# Mutating a minibinder against an E. coli DUF4942 protein

A phenylalanine on a helix of the DUF4942 domain-containing protein from Escherichia coli marked the centre of this binding site. All three helices of the starting design, a 77-residue minibinder, met at its ring.

Target sequence: SPISFTVIRSTFEQLHQNKDEVFERGVINVFRGLSWNYKTNCPCKFGSKIIVNNLVRWDRWGFHLITGHQVDRLADLERMLHLFSGKPIPDNRENITLRLDDHIQSVQGKEDYEDEMFSIRYFKKGSAHITFRKPELVDRLNDIIAKHYPDMLAV

Starting binder: MLEEIAESLKLLKELVENRPGGGPVFDEFQKRVFEYMDILESGNDAASKKRLDELHREIIALIDEMEEIDKRDAANQ

Here is the predicted structure of the unmutated complex.
Amino acid sequence: SPISFTVIRSTFEQLHQNKDEVFERGVINVFRGLSWNYKTNCPCKFGSKIIVNNLVRWDRWGFHLITGHQVDRLADLERMLHLFSGKPIPDNRENITLRLDDHIQSVQGKEDYEDEMFSIRYFKKGSAHITFRKPELVDRLNDIIAKHYPDMLAV
Amino acid sequence: MLEEIAESLKLLKELVENRPGGGPVFDEFQKRVFEYMDILESGNDAASKKRLDELHREIIALIDEMEEIDKRDAANQ
Repeated sequence: SPISFTVIRSTFEQLHQNKDEVFERGVINVFRGLSWNYKTNCPCKFGSKIIVNNLVRWDRWGFHLITGHQVDRLADLERMLHLFSGKPIPDNRENITLRLDDHIQSVQGKEDYEDEMFSIRYFKKGSAHITFRKPELVDRLNDIIAKHYPDMLAV
Repeated sequence: MLEEIAESLKLLKELVENRPGGGPVFDEFQKRVFEYMDILESGNDAASKKRLDELHREIIALIDEMEEIDKRDAANQ
């Protein structure tokens, strides 16, 4: 058999040994994908507002949410903020991806979306301005980012 | 890490799911891996560490059980 039980055991041993760092790596990945890649955002933390590209598309039928990496990262970010708030994490059927898509489809012609965590303004060029409504939760994300700042810069 | 975990789940499922007793063992393994990951996502505090330790031991024991199922087939060939 080509399967290696030694390798499989090692994978789960490493998960357990590094369990605290798995969440923090997720935070760094979301930061790099949503904020770090855009030159006017702060390069070392989430600012109170960030600009993201490729969140929406505009055509003759109106705005559309782009399914892909950016909306997935936004859903991850929402989960992280809820975790720090001590409130239940939204079900995948109730997350920002679905609520934002419903908003866009329901209220064509409006360019603003707001919920508990975010205020989002999206533009015909495909970018969006995301303002964090709970800066104390963002500060906790930024503590993690600061802890791992050298690793983020190396990539 | 997450890719390695997903690959492990795929390989173990394919190895044991159609063998006598293998399906239920894999199901119990998968449940515990998903619970482990859910606890990591919901906040890894001191109270959760005890549950994570228990899940880890059970996950390793279930991997061992699947290895025995594989060895049993090889010995019968």

Nothing was measured in a lab: the structures were predicted, and each effect was judged by computation. Every candidate was built on and compared with the baseline, the best design up to that point. Mutations always refer to the binder.

## I5Q+S42V+I63D+E67N

Think of I5Q+S42V+I63D+E67N as a large downgrade to predicted binding. The binder's Ile5 and Ile63 had both rested on the central ring, target Phe12, while its Glu67 formed a salt bridge with target Arg9. The candidate had no reliable pose. Polar groups on this greasy patch and a lost charge pair were plausible causes, though no mutation could be singled out.

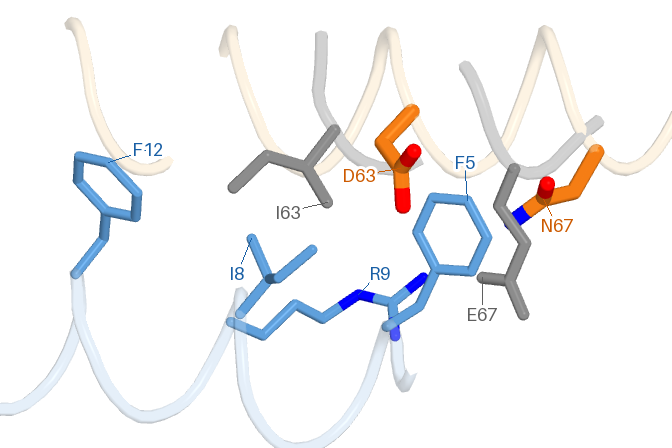
I63D+E67N overlaid on the baseline pose near target Phe5, Ile8, Arg9 and Phe12, with old side chains gray, new ones orange and target residues blue. Here and below, any dashes link polar atoms that lie close in one sampled model; only those that persist from model to model count as bonds in the text.

## I5Y

The predicted binding call for I5Y was a loss. Ile5, in the binder's first helix, had nestled against target Phe12 and Leu15. The new complex was too uncertain to read, but tyrosine's rigid ring and hydroxyl may have fitted that space poorly.

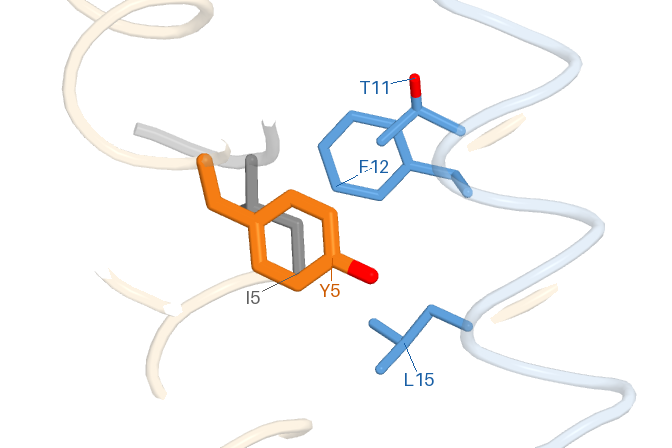
I5Y overlaid on the baseline pose, beside target Thr11, Phe12 and Leu15.

## P24F+N44D+H56A+D64E

With P24F+N44D+H56A+D64E introduced, what we saw was looser predicted binding. On the binder's third helix, His56 had hydrogen-bonded to target Glu13 and leaned on target His16, while binder Asp64 paired with target Arg9. Alanine could hardly replace histidine's contacts, but with four mutations and no dependable pose, the cause stayed open.

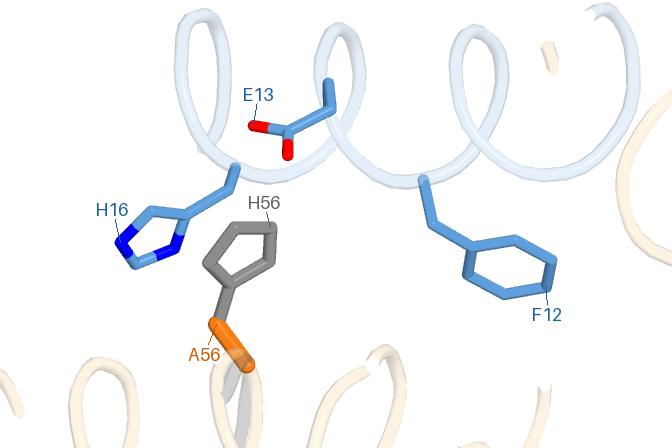
H56A overlaid on the baseline pose, beside target Phe12, Glu13 and His16.

## S8K+L11Y+I59P+E67I

Modelled with the target, S8K+L11Y+I59P+E67I was seemingly a far weaker binder. The binder's Ser8 and Ile59 had both touched target Phe12. No clear pose emerged, but chemistry offered suspects: lysine could crowd the ring, proline could disrupt the third helix, and isoleucine could not keep the salt bridge to target Arg9.

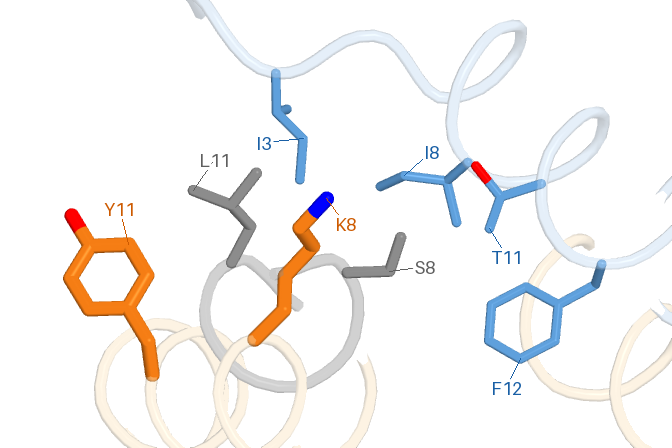
S8K+L11Y overlaid on the baseline pose, near target Ile3, Ile8, Thr11 and Phe12.

## L12A

Think of L12A as neutral for predicted binding. Binder Leu12 had lain against target Phe5 and Ile8, whereas alanine only grazed the latter. The neighbouring binder Leu11 picked up target Ser4 and Ile8, perhaps compensating. The starting design remained the baseline.

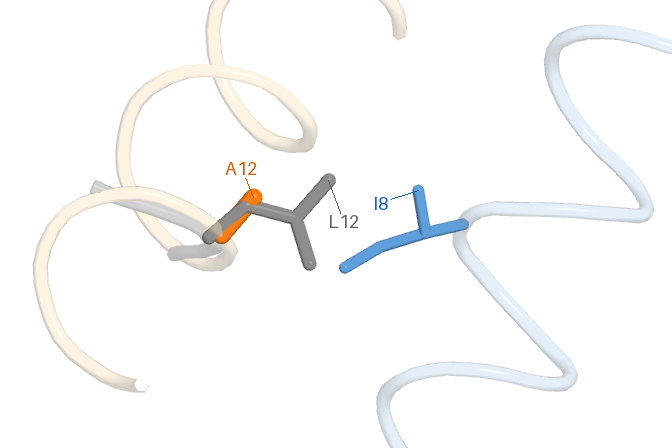
L12A beside target Ile8, with the old binder overlaid on the new pose.

## F34Q+D38L+E41L+K49R

The predicted binding call for F34Q+D38L+E41L+K49R was a gain. The binder's second-helix positions 34, 38 and 41 had made no lasting contact. Now the pose shifted: binder Gln34 hydrogen-bonded to the backbone of target Lys87, binder Leu41 met target Phe23, Phe84 and Ile144, and binder Leu38 brushed target Leu83, Phe84 and Arg140. The new arginine found no consistent partner.

Trading acids for leucines probably suited this second hydrophobic patch, although the credit could not yet be divided. All four mutations entered the baseline.

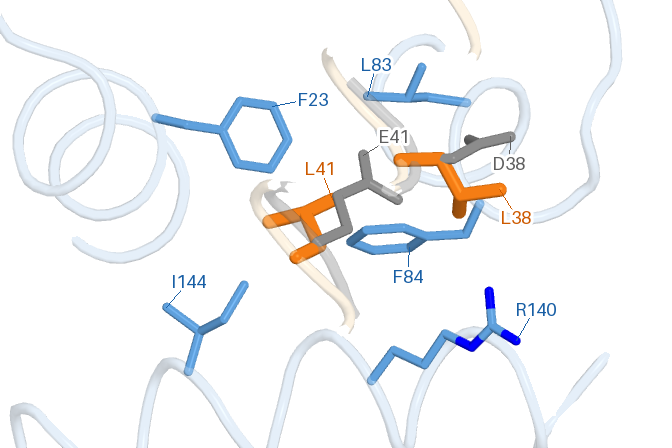
D38L+E41L near target Phe23, Leu83, Phe84, Arg140 and Ile144, with the old binder overlaid on the new pose.

## D70Y

When D70Y went in, predicted binding held steady. Binder Asp70, late in the third helix, already touched target Phe5. Tyrosine added target Ser1, but contact with the tip of the chain apparently counted for little.

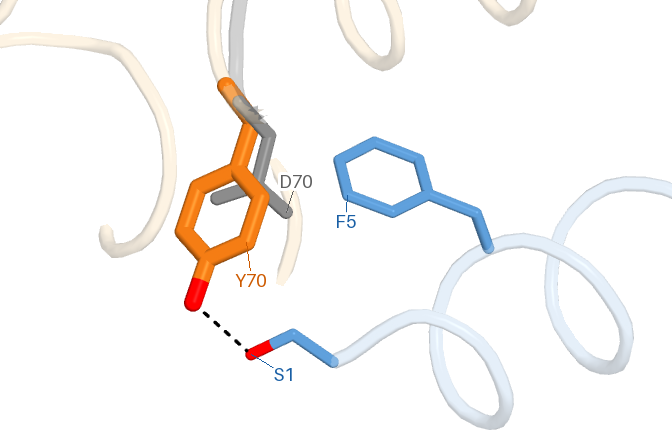
D70Y beside target Ser1 and Phe5, with the old binder overlaid on the new pose.

## I60Q

The modelled I60Q variant seemed no different as a binder. Binder Ile60 had rested on target Glu13, while glutamine only skimmed target Arg9, Phe12 and Glu13. The original contact, between a greasy residue and a charged one, probably contributed little.

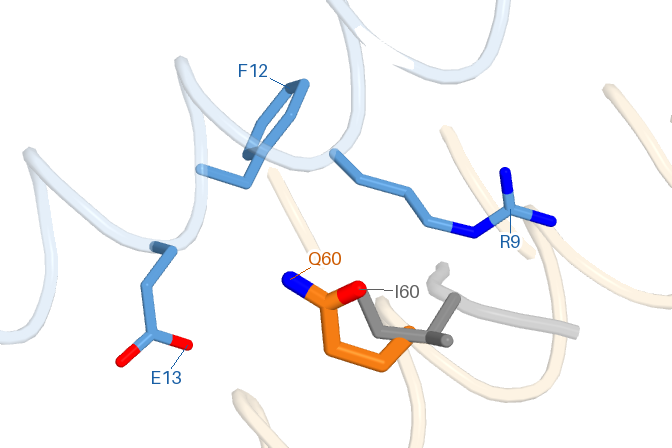
I60Q beside target Arg9, Phe12 and Glu13.

## H56Y

Think of H56Y as an upgrade to predicted binding. In this baseline, binder His56 lay against target Glu13 and His16 without its earlier hydrogen bond. Tyrosine kept both neighbours and also reached target Phe12, suggesting that the larger ring completed the packing there. H56Y was carried forward.

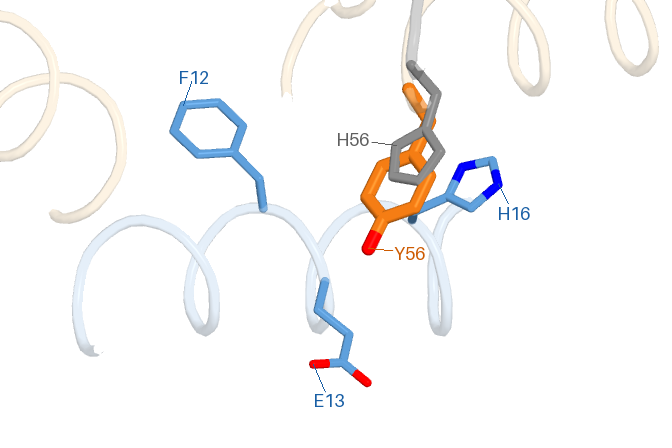
H56Y beside target Phe12, Glu13 and His16.

## L11V+Y36L+L52Q+E67K

The predicted binding call for L11V+Y36L+L52Q+E67K was a large loss. Binder Tyr36 had hydrogen-bonded to target His16, which leucine's side chain cannot do, and binder Leu52 had touched target Lys19. E67K put a positive charge where an acid had paired with target Arg9. Any of these could have hurt, and no trustworthy pose emerged.

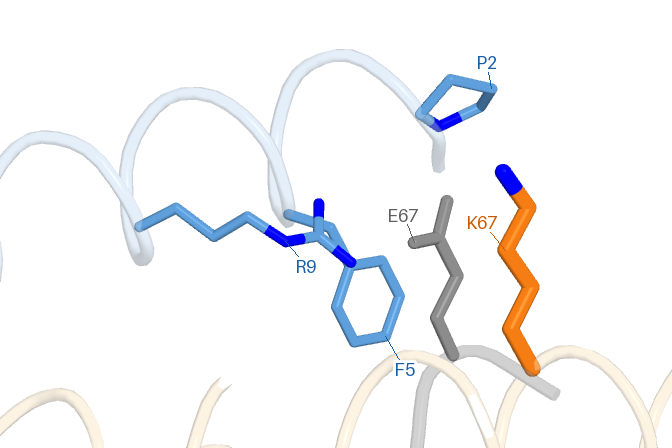
E67K overlaid on the baseline pose, near target Pro2, Phe5 and Arg9.

## Q34F+L41F+Y56A+I63T

Introducing Q34F+L41F+Y56A+I63T gave much looser predicted binding. Binder Phe34 lacked glutamine's hydrogen bond to the target backbone, and the binder's positions 8, 56 and 63 all lost target Phe12. Binder Phe41 still sat on the second patch. Uncovering the central ring was a plausible cause, though not one tested alone.

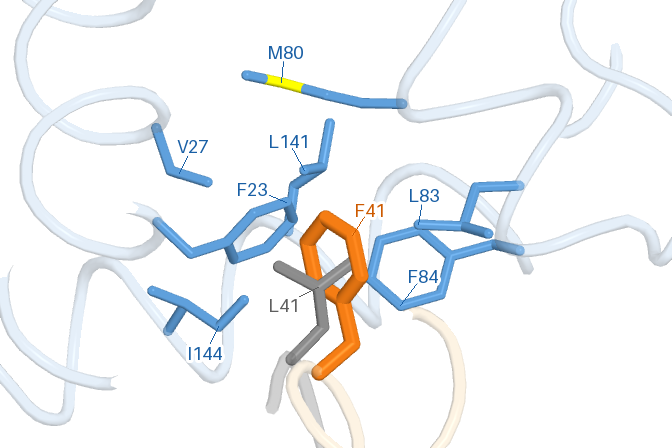
L41F among target Phe23, Val27, Met80, Leu83 and Phe84.

## L41Q

Modelled in the complex, L41Q was seemingly a weaker binder. Glutamine kept target Phe23 and Leu83 but gave up leucine's contacts with target Phe84 and Ile144. This single mutation supported the idea that the second patch preferred a nonpolar partner.

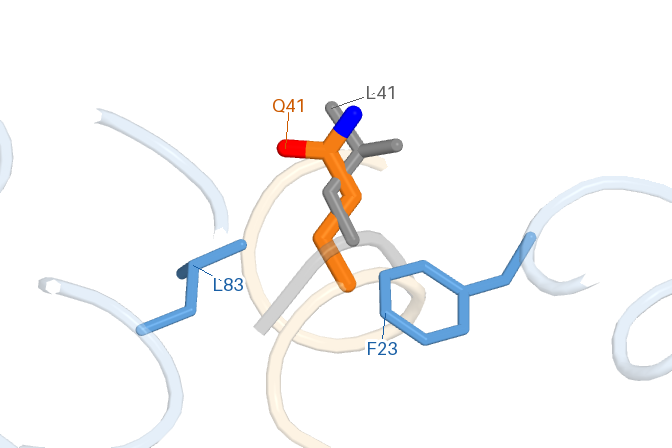
L41Q beside target Phe23 and Leu83, with the old binder overlaid on the new pose.

## K10Q

Think of K10Q as a large upgrade to predicted binding. Lysine and glutamine at this first-helix position both touched target Asp91, so the direct contact did not explain it. An earlier model had placed the lysine near target Arg93, making relief of charge repulsion one possibility. Elsewhere, the binder's Met37 and Leu40 regained target Leu15 and Val22 respectively, while some packing on target Phe23 and Leu83 disappeared. K10Q joined the baseline.

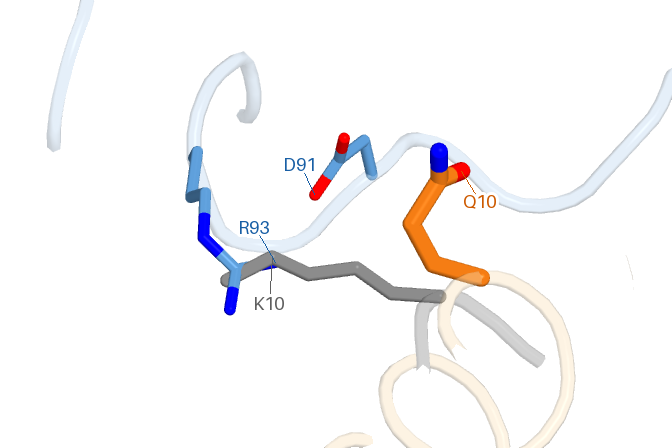
K10Q beside target Asp91 and Arg93.

## L2W

The predicted binding call for L2W was no change. Binder Leu2 sat against target Asp76, Arg79 and Met80, and tryptophan extended that footprint to target Leu83 and Ile89. Leucine apparently supplied enough packing already.

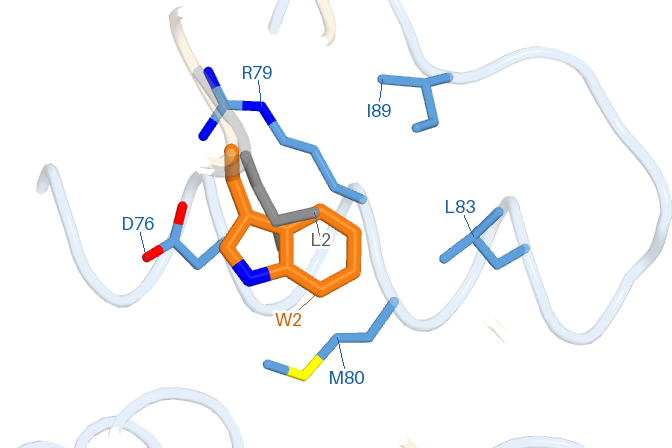
L2W among target Asp76, Arg79, Met80, Leu83 and Ile89.

## D70E

With D70E introduced, what we saw was steady predicted binding. The longer acid kept target Phe5 and added a hydrogen bond to the backbone of target Ser1. As with tyrosine here, reaching a possibly mobile chain end brought no evident benefit.

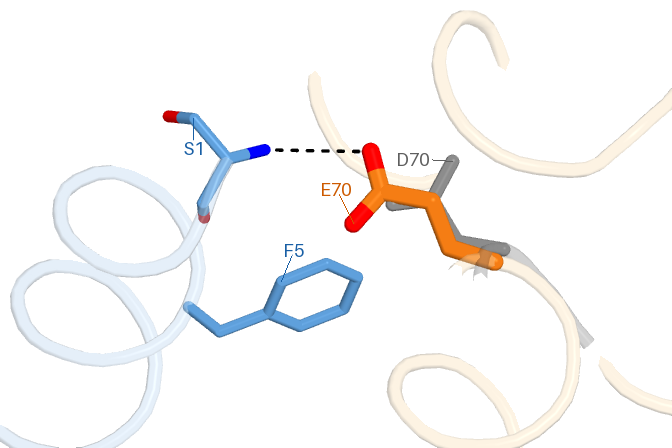
D70E beside target Ser1 and Phe5.

## E7D

The modelled E7D variant seemed to bind no differently. Binder Glu7 had a hydrogen bond to target Asn92 and a salt bridge to target Arg93. The shorter aspartate kept only the hydrogen bond, suggesting that this salt bridge was dispensable.

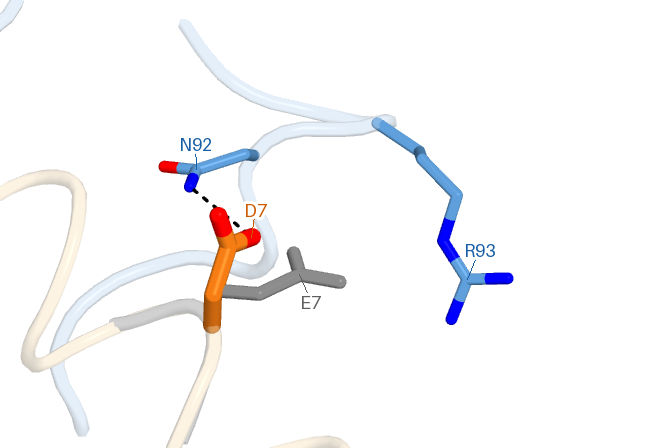
E7D beside target Asn92 and Arg93.

## M1I+L11S+L41F+Y56L

Think of M1I+L11S+L41F+Y56L as a downgrade to predicted binding. The binder's positions 1 and 11 kept their neighbours, and its Phe41 spread further over the second patch. Binder Leu56 held target Phe12 and His16 but lost target Glu13. Removing tyrosine's ring may have mattered, though the other mutations could not be cleared.

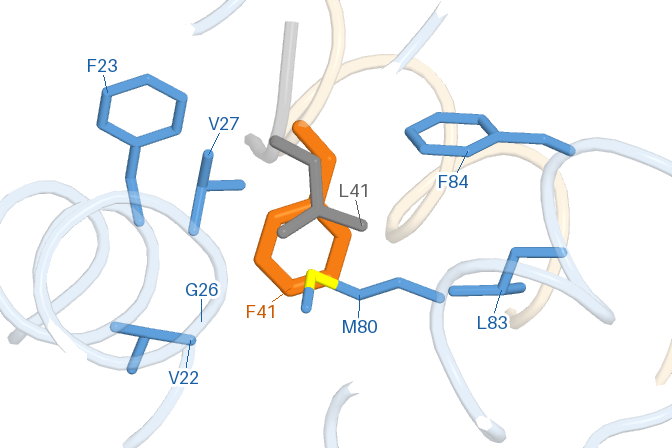
L41F among target Val22, Phe23, Gly26, Met80, Leu83 and Phe84.

## L38N

The predicted binding call for L38N was a loss. Binder Leu38 had rested on target Phe84, whereas asparagine only grazed target Leu83. A short polar side chain probably covered this hydrophobic surface poorly, and asparagine is also less suited to a helix.

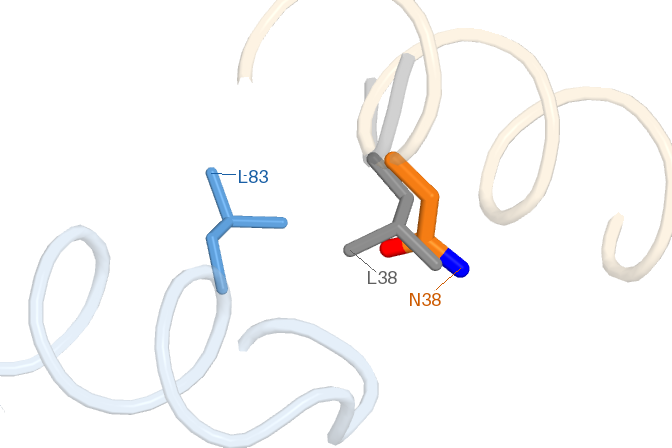
L38N beside target Leu83, with the old binder overlaid on the new pose.

## The final design

The best design was K10Q+F34Q+D38L+E41L+K49R+H56Y. Its predicted binding was far better than the starting design's, and its interface was modelled with confidence.

Final binder: MLEEIAESLQLLKELVENRPGGGPVFDEFQKRVQEYMLILLSGNDAASRKRLDELYREIIALIDEMEEIDKRDAANQ

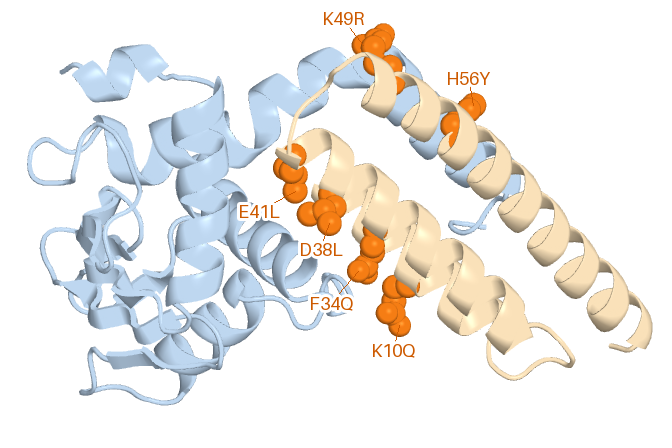
The final complex, with the target pale blue, the binder pale orange and the mutated side chains as orange spheres.

## What this target wants

The predictions favored a snug, largely hydrophobic collar around target Phe12, made of the binder's Ile5, Phe29, Val33, Ile59, Ile63 and small Ser8, with tyrosine preferred to histidine at position 56. Beside it, the best design kept binder Asp64 and Glu67 paired with target Arg9, and binder Tyr36 and Asp53 hydrogen-bonded to target His16, though none of those four was tested alone.

At the second patch, around target Met80, Leu83 and Phe84, they favored leucine over polar amides at binder positions 38 and 41, accompanied by a glutamine at 34 that reached the target backbone. Facing the target loop at Asp91 and Arg93, they strongly preferred neutral glutamine to lysine at binder position 10.

They disfavored tyrosine at binder position 5, along with combinations that put charges, proline or smaller side chains into the collar or removed the acid at binder position 67. Extra contacts from binder positions 2 and 70 brought no predicted gain.